User: The target is a Listeria protein containing a CRISPR-associated Cas6 C-terminal domain, and the binder is a nanobody.

Target sequence: MCDLSNEKFPLNFRRKILMVFKTGLQKAYPEIFADLYGANRQKDFTFAVYFQDAVFGKEDITVKGKRLIINFSTGNAEQAIMFYNAFMELRREQIKISDVCQLEVKSVDMVRIAPIETESIVLQTLSPIVCRDHNRETQKDWFYMFEDEQFIPILKRNLRIKLEGKYGSFIAQDIEKMKIRPINMKKTVAQHYDISIVCSLGLIEIEAEKYLLEHIVESGFGALTGMGFGMLAQQ

Starting nanobody: QLQLVESGGGLVQAGGSLRLSCTASGSTYSMGWFRQGPGKEREFVAYIIISNGRTYYADSVKGRFTISRDNAKNTLYLQMNSLKSEDTAVYYCAALGLNGERAYSVWGKGTRVTVSS

Folding the sequences together gives this model.
């Protein structure tokens, strides 16, 4: 939980929250920070932001409650410990967000995730799902939303590619059997660097092997999870 | 703070009908129903999107249950027809709210439906 010195918060909030993460890691692990926060480091975490009593405008976010909550999750035990320590180091620190807004971390809570006991669960997006189709030959990106026919096949392909290094090639059959059903979703547009990204938020039902469901809940679903997308919570 | 109040549960014979209601104290993006049968996990039943009226149903209830909403009364309905013993459950009203690019859920306390043979 974080307090804000001003109600005006930048629209590029994900990059500001990533700066908060970087500051915490640098304070907690100054001697190995460059190794921990390198561009080549695998990012197997996800996060989302709740803005208390907020209105999203064209140029900024008006946070009337002057408070936000950062939800962070990872299936990597080492990352979980490191980020917890990083967040604890930031307590009582004033972090500059913009020319007018500073952020103070007030509390850090460890939240237990309920065990996944079934092969079918309903999940809500705490941050939107990004379905990215990157063509390596053309270097072009397309972003699909939940109503597009390509949404489910591309999410499955990207999950297979992401997890083959960790689990081996046998996961292709488990992912092929995976059933993904948008129940109640909305298209949204998020800013990511210099581009607008179409993404999907709401409720989604996933039927899959438990280890796949655990990955999705712990580390996020879709593309750009380390940039604050694809954080899902059980109902 | 958004609150959901369910009503309309009760005892009904198999093949019968029952209508559940859920009143919301505020605006939401969507509303729906979940249920939890004896010794079972909570499962999705139906959802409706408030702005456009699109509806979604679990396969187990398609053709038997109808979800609807009265926007003026901020009230959600579930018409349950051709009831079966496996429909016996506590029925929960749920609402999906949005905060920017974040979704969150609000749940009612539930209303009990018992289907006797």
């Amino acid at each position: 939980m974080c307090d804000l010195s001003n109600e005006k918060f930048p629209l590029n909030f994900r990059r500001k929250i990533l700066m908060v993460f970087k500051t915490g890691l640098q304070k907690a692990y100054p001697e190995i920070f460059a190794d921990l926060y390198g561009a080549n480091r695998q990012k197997d975490f996800t996060f989302a932001v709740y803005f208390q009593d907020a209105v999203f405008g064209k140029e900024d976010i008006t946070v009337k409650g002057k408070r936000l909550i950062i939800n962070f999750s990872t299936g990597n035990a080492e990352q979980a410990i490191m980020f917890y320590n990083a967040f604890m180091e930031l307590r009582r620190e004033q972090i500059k967000i913009s020319d007018v807004c500073q952020l103070e971390v007030k509390s850090v809570d460890m939240v237990r995730i309920a065990p996944i006991e079934t092969e079918s669960i309903v999940l809500q997006t705490l941050s939107p799902i990004v379905c990215r189709d990157h063509n390596r030959e053309t270097q072009k990106d397309w972003f699909y939303m939940f109503e597009d026919e390509q949404f489910i096949p591309i999410l499955k392909r990207n999950l297979r590619i992401k997890l083959e290094g960790k689990y081996g090639s046998f996961i292709a059959q488990d992912i092929e059997k995976m059933k993904i059903r948008p129940i109640n979703m909305k298209k949204t547009v998020a800013q990511h660097y210099d581009i607008s990204i179409v993404c999907s938020l709401g409720l989604i039902e996933i039927e899959a092997e438990k280890y796949l469901l655990e990955h999705i809940v712990e580390s996020g679903f879709g593309a750009l999870t380390g940039m604050g997308f694809g954080m899902l919570a059980q109902q | 703070q958004l609150q959901l109040v369910e009503s309309g549960g009760g005892l009904v014979q198999a093949g019968g009908s029952l209508r559940l209601s859920c009143t919301a104290s505020g605006s939401t993006y969507s509303m729906g129903w979940f249920r939890q049968g004896p010794g079972k996990e909570r499962e999705f039943v139906a959802y409706i999107i408030i702005s456009n009226g699109r509806t979604y149903y679990a396969d187990s209830v398609k053709g038997r249950f109808t979800i609807s909403r009265d926007n003026a009364k901020n009230t959600l309905y579930l018409q349950m027809n051709s009831l079966k013993s496996e429909d016996t459950a506590v029925y929960y009203c749920a609402a999906l709210g949005l905060n920017g690019e974040r979704a969150y859920s609000v749940w009612g306390k539930g209303t009990r439906v018992t289907v006797s043979s």

Where do they meet?

Expert: The site is mostly strands and loops, including target A48 to F51, Q124 to P128, I183 to K186 and L201 to L203, plus R14 on a helix. Numbering is sequential along each chain, not by an antibody scheme. All structures and binding outcomes here are computed, not measured.

User: The first trial changes binder L to I at position 98, E to D at 101 and R to Y at 102. What happens?

Expert: Originally, L98 touches target K186 and L201; E101 pairs with target R14 and touches P128 and A190; R102 meets target Y50, L126 and N71. The trio is expected to enhance affinity and becomes the parent, the design later changes build on. I98 keeps its neighbours, D101 keeps the salt bridge, and Y102 covers target A48, V49, Y50 and L126. The ring may suit this largely nonpolar patch, though this trial cannot apportion credit.

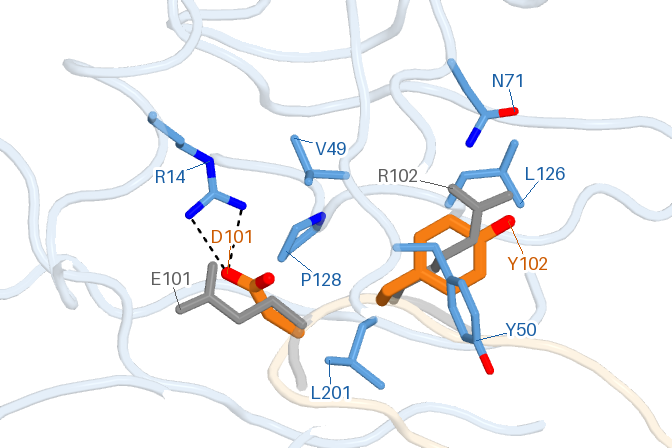
E to D at 101 and R to Y at 102 near target R14 and Y50, with old side chains gray, new ones orange and target residues blue. Throughout, dashed lines are the polar contacts of just the one model drawn; some don't hold up in repeat predictions, and the text doesn't count them.

User: What about D to G at position 101, where the aspartate meets target R14 and P128?

Expert: The predicted effect is negative, so the parent stays. Glycine only brushes the target, and the missing salt bridge is the likely cost.

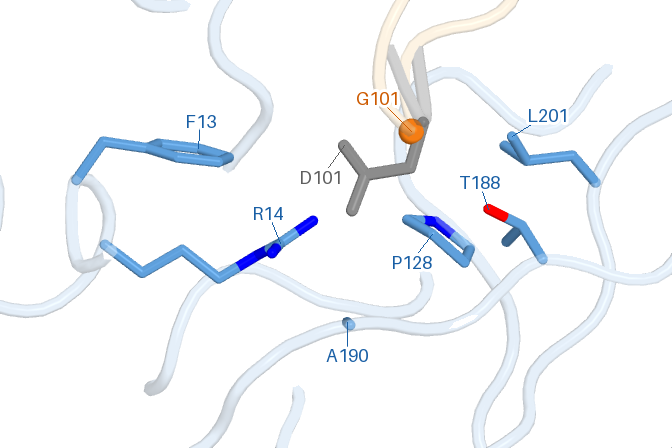
D to G at 101, near target R14 and P128.

User: And Y to H at position 56, G to L at 100 and Y to V at 102?

Expert: Y56 has no stable contact, G100 grazes target F56 and L201, and Y102 covers the target's Y50 patch. These changes are expected to reduce affinity greatly and are dropped. No reliable binding arrangement emerges, so contacts cannot identify the cause.

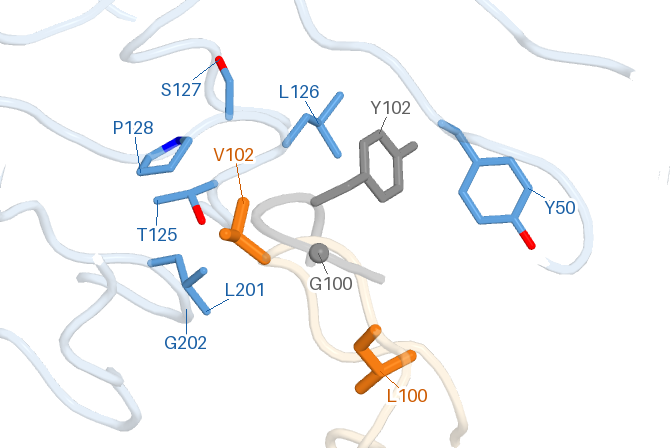
Y to V at 102 and G to L at 100, overlaid on the parent's pose near target Y50 and L201.

User: How about Y to V at position 47, which rests against target N184, with Y to A at 102, on the Y50 patch?

Expert: The predicted effect is strongly negative, and both tyrosines stay. The variant cannot be placed with confidence; removing two rings plausibly strips away too much contact surface.

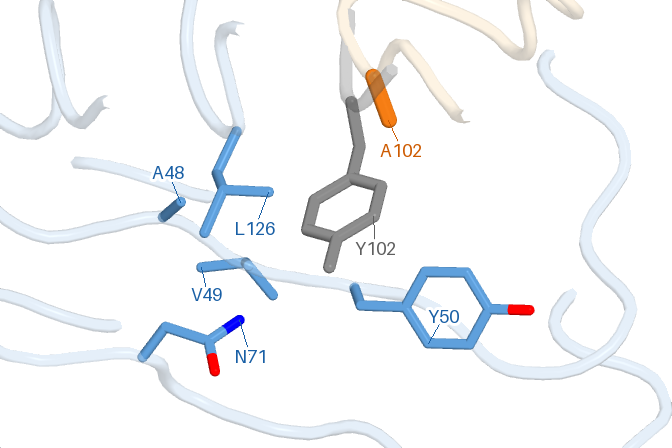
Y to A at 102, near target V49, Y50 and L126.

User: Next is Y to R at position 47 with I to N at 49. Both old residues touch target N184, I49 only lightly.

Expert: This pair is expected to reduce affinity and is discarded. R47 merely skims target I183 and N184, while N49 finds no lasting partner. Arginine may be a poor substitute for the ring's flat face.

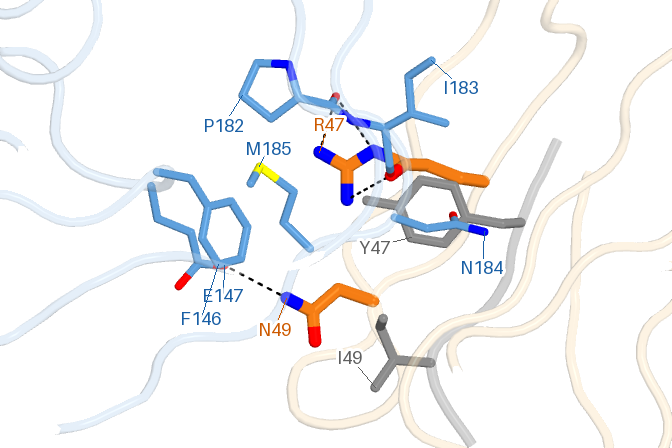
Y to R at 47 and I to N at 49, near target I183 and N184.

User: What of N to R at position 99, D to E at 101 and Y to Q at 102?

Expert: N99 touches target Y50 and hydrogen-bonds to the F51 backbone, D101 pairs with target R14, and Y102 covers its patch. The predicted effect is negative; the parent stands. E101 retains the salt bridge and Q102 bonds to target V49's backbone, but R99 only grazes target A54 and F56. Losing the asparagine's bond or the ring could be responsible.

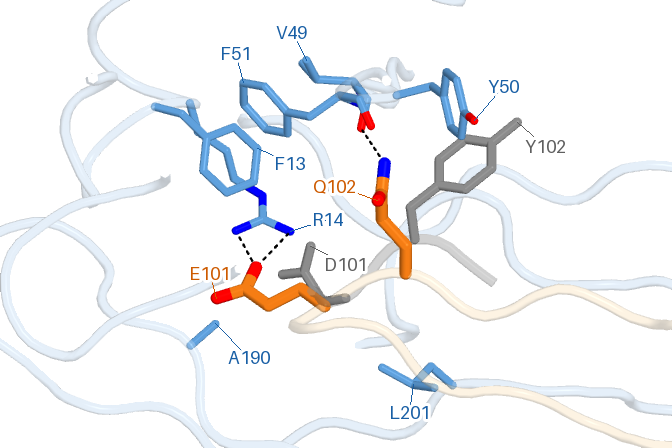
D to E at 101 and Y to Q at 102, near target R14, V49 and Y50.

User: And I to T at position 49, where isoleucine brushes target N184?

Expert: That is expected to enhance affinity, and it joins the parent. T49 hydrogen-bonds to target N184, while binder Y56 and L96 gain contacts with target I183 and Q124, respectively. The hydroxyl probably sits at a suitable distance from the target's amide.

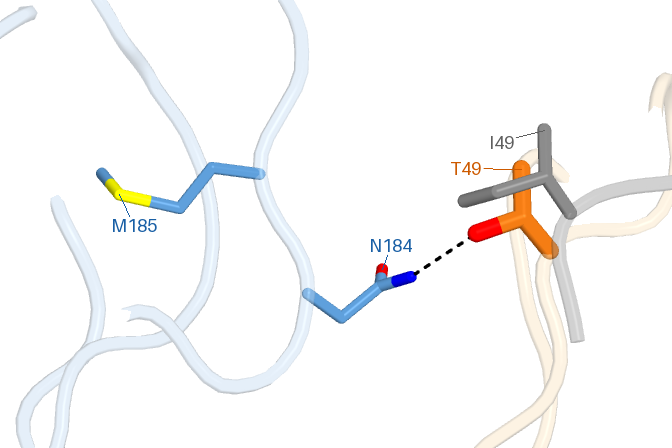
I to T at 49, beside target N184 and M185.

User: What if Y goes back to R at position 102, where it covers target A48, V49, Y50 and L126?

Expert: The predicted effect is negative and large, so Y102 remains. Arginine touches target Y50 and L126 and bonds to N71, but loses A48 and V49. This single change suggests that broad aromatic contact is worth more here than that hydrogen bond.

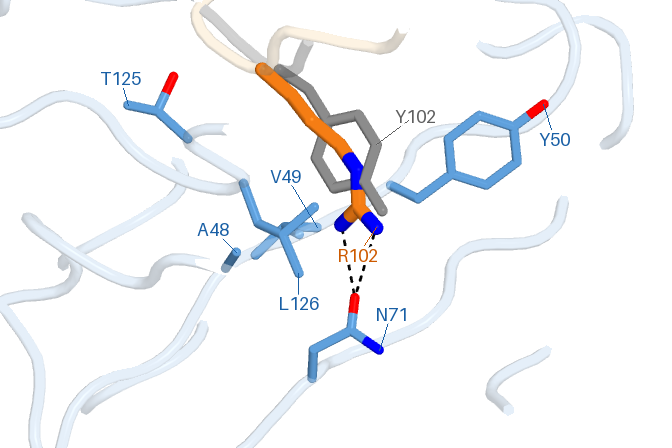
Y to R at 102, near target Y50, N71 and L126.

User: Then S to G at position 30 and I to L at 98? S30 bonds to target N184, and I98 touches target L201.

Expert: Together they are expected to enhance affinity, and both carry forward. L98 still meets target L201. Binder positions 30 and 49 lose their bonds to target N184, but the backbone of binder Y29 gains one. Glycine may let the loop settle differently, although neither change is tested alone.

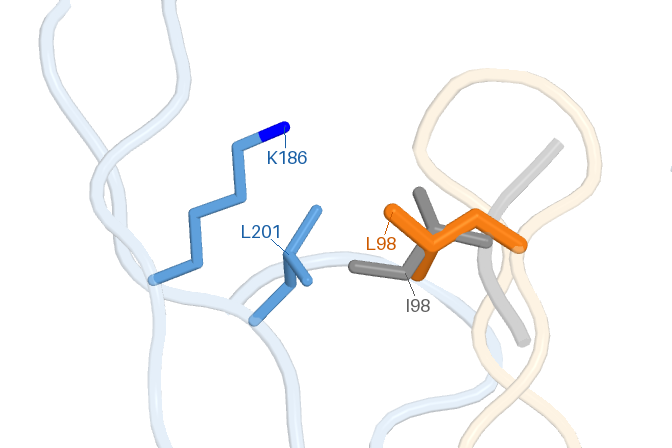
I to L at 98, beside target K186 and L201.

User: How does S to Y at position 105 fare? The serine hydrogen-bonds to target Q124 and Q235.

Expert: It is expected to reduce affinity sharply and is not kept. Tyrosine lies against target Q124 and L203 without those bonds, and binder F34 loses its contacts. The bulky ring may shift the binder.

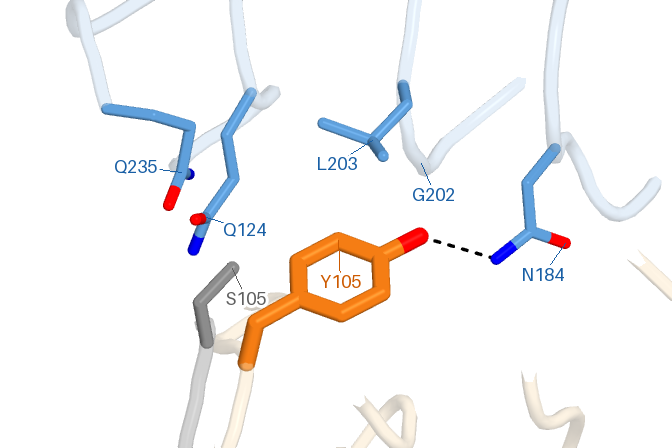
S to Y at 105, near target Q124, L203 and Q235.

User: What about Y to F at position 29, N to K at 99 and A to S at 103?

Expert: Y29's backbone bonds to target N184, N99 meets target Y50, F51 and F56, and A103's backbone bonds to target Q124 and T125. The predicted effect is strongly negative, leaving the parent in place. The binder sits differently, with F29 and K99 lacking stable contacts and S103 against target P182. That rearrangement obscures which change matters.

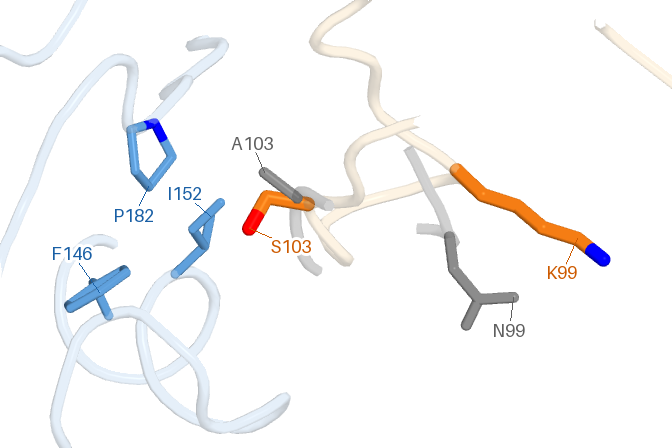
A to S at 103 and N to K at 99, with the old binder overlaid on the new pose near target F146, I152 and P182.

User: And L to Y at position 98, against target L201, with S to M at 105, bonded to target Q124 and Q235?

Expert: The predicted effect is about neutral, and the parent is retained. Y98 adds contacts with target K186 and G202, while M105 trades the hydrogen bonds for contact with target L203. Gains and losses may cancel.

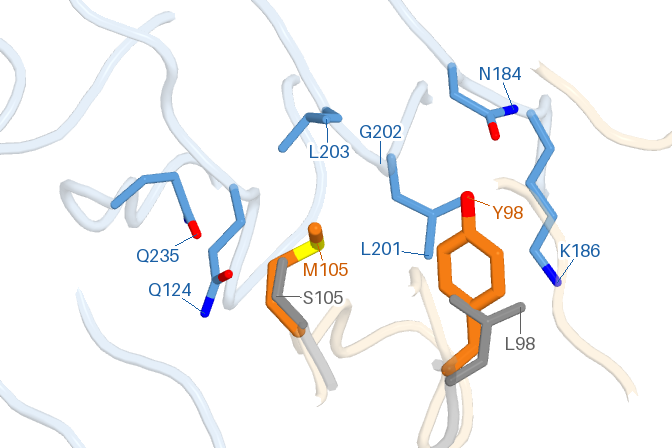
L to Y at 98 and S to M at 105, near target Q124, L201 and L203.

User: Next come Y to Q at position 102 and Y to R at 104. Both rings touch target Y50, and Y102 also meets target A48, V49 and L126.

Expert: These are expected to reduce affinity, so neither stays. Both replacements still reach target Y50, and Q102 bonds to target F51's backbone, but binder N99 loses its own bond there. Poorer coverage of the patch probably contributes.

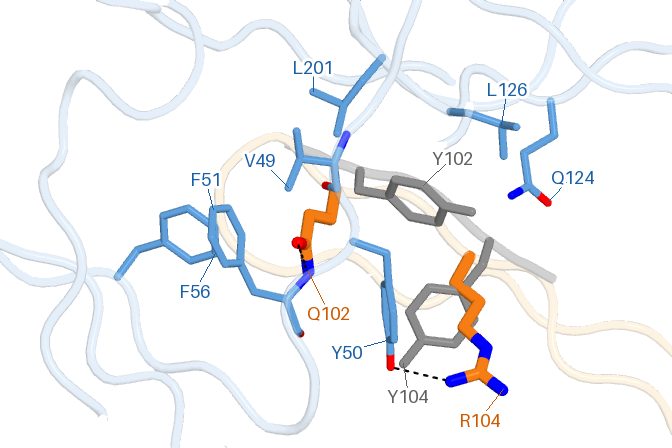
Y to Q at 102 and Y to R at 104, near target Y50, F51 and F56.

User: What does L to V at position 96 do? The leucine rests on target G202.

Expert: Its predicted effect is negative, and it is set aside. Valine meets target L203 instead, and binder A103 and S105 lose their backbone bonds to target Q124. The shorter, branched side chain may disturb the fit without adding a polar contact of its own.

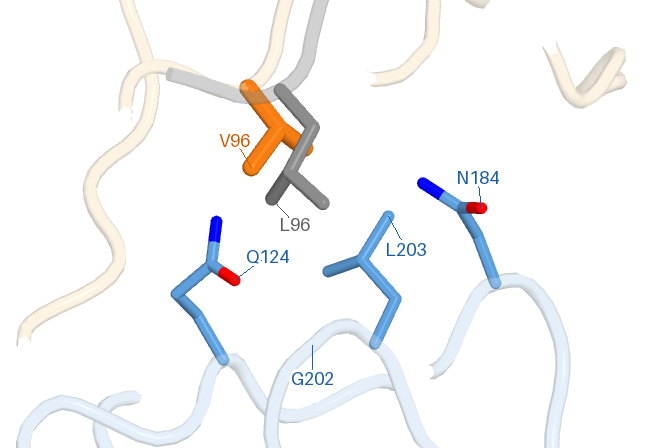
L to V at 96, near target G202 and L203.

User: And A to P at position 103, whose backbone bonds to target Q124 and T125?

Expert: Proline is expected to reduce affinity greatly, so alanine stays. No trustworthy pose emerges. Proline lacks a backbone NH and restricts the chain's shape, which could prevent pairing with the target strand.

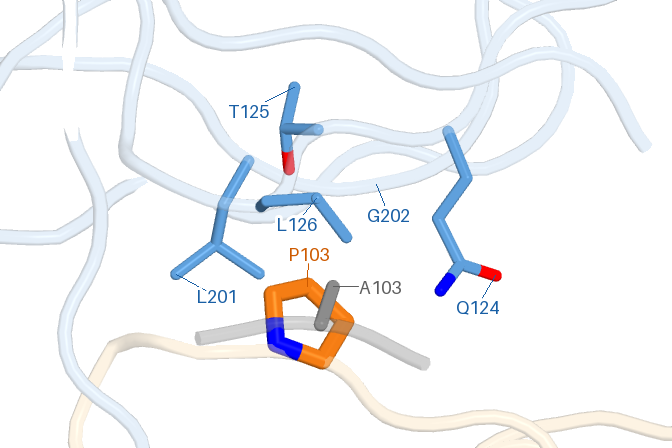
A to P at 103, near target Q124 and T125.

User: How about L to S at position 96, again replacing the leucine on target G202?

Expert: The predicted effect is positive, making this the parent. S96 hydrogen-bonds to target N184, and binder T49 regains its bond there. The backbone bonds to target Q124 disappear as they do with valine, so the added polar contacts probably make the difference.

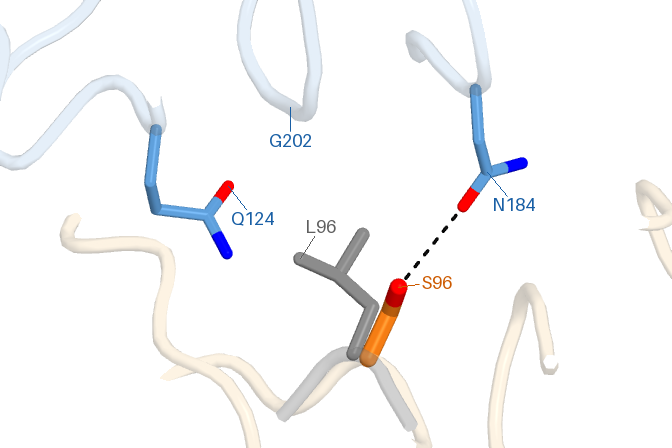
L to S at 96, near target Q124, N184 and G202.

User: And Y to T at position 104, where the ring now only skims target Q124?

Expert: That is expected to reduce affinity substantially, and Y104 is kept. T104 touches target Y50, and neighbouring binder residues gain hydrogen bonds, so the contacts do not explain the result. Perhaps the ring supports the binder's own loop.

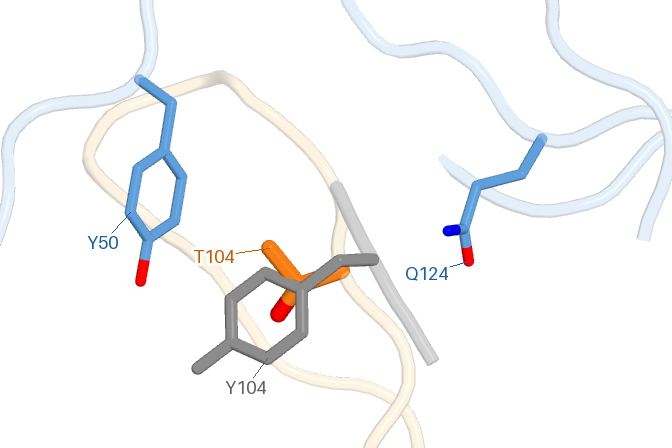
Y to T at 104, near target Y50 and Q124.

User: Which design comes out best overall?

Expert: It carries S to G at position 30, I to T at 49, L to S at 96, E to D at 101 and R to Y at 102, with position 98 back to L. Its interface is confidently modelled, and the combination is expected to enhance affinity greatly over the start.

Final nanobody: QLQLVESGGGLVQAGGSLRLSCTASGSTYGMGWFRQGPGKEREFVAYITISNGRTYYADSVKGRFTISRDNAKNTLYLQMNSLKSEDTAVYYCAASGLNGDYAYSVWGKGTRVTVSS

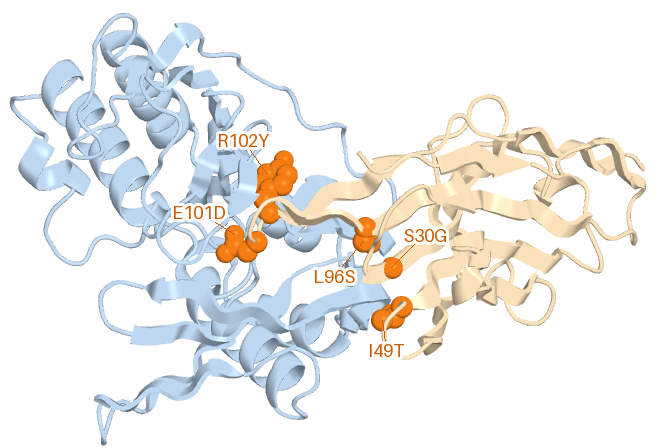
The final complex, with the target pale blue, the binder pale orange and side chains that differ from the start as orange spheres.

User: What does this target want from a binder?

Expert: The predictions favor tyrosine at binder position 102 over the target's Y50 patch, an acidic residue at 101 facing target R14, and small hydroxyl side chains at 49 and 96 around target N184. They also favor A103, pairing with target T125's backbone, and S105, bonding to target Q124 and Q235. Support for binder G30, Y47 and N99 comes only from combined changes, while position 98 appears to accept several bulky side chains against target L201.

In the binder, the predictions argue against losing the ring at 102 or 104, and against valine at 96, glycine at 101, proline at 103 and tyrosine at 105.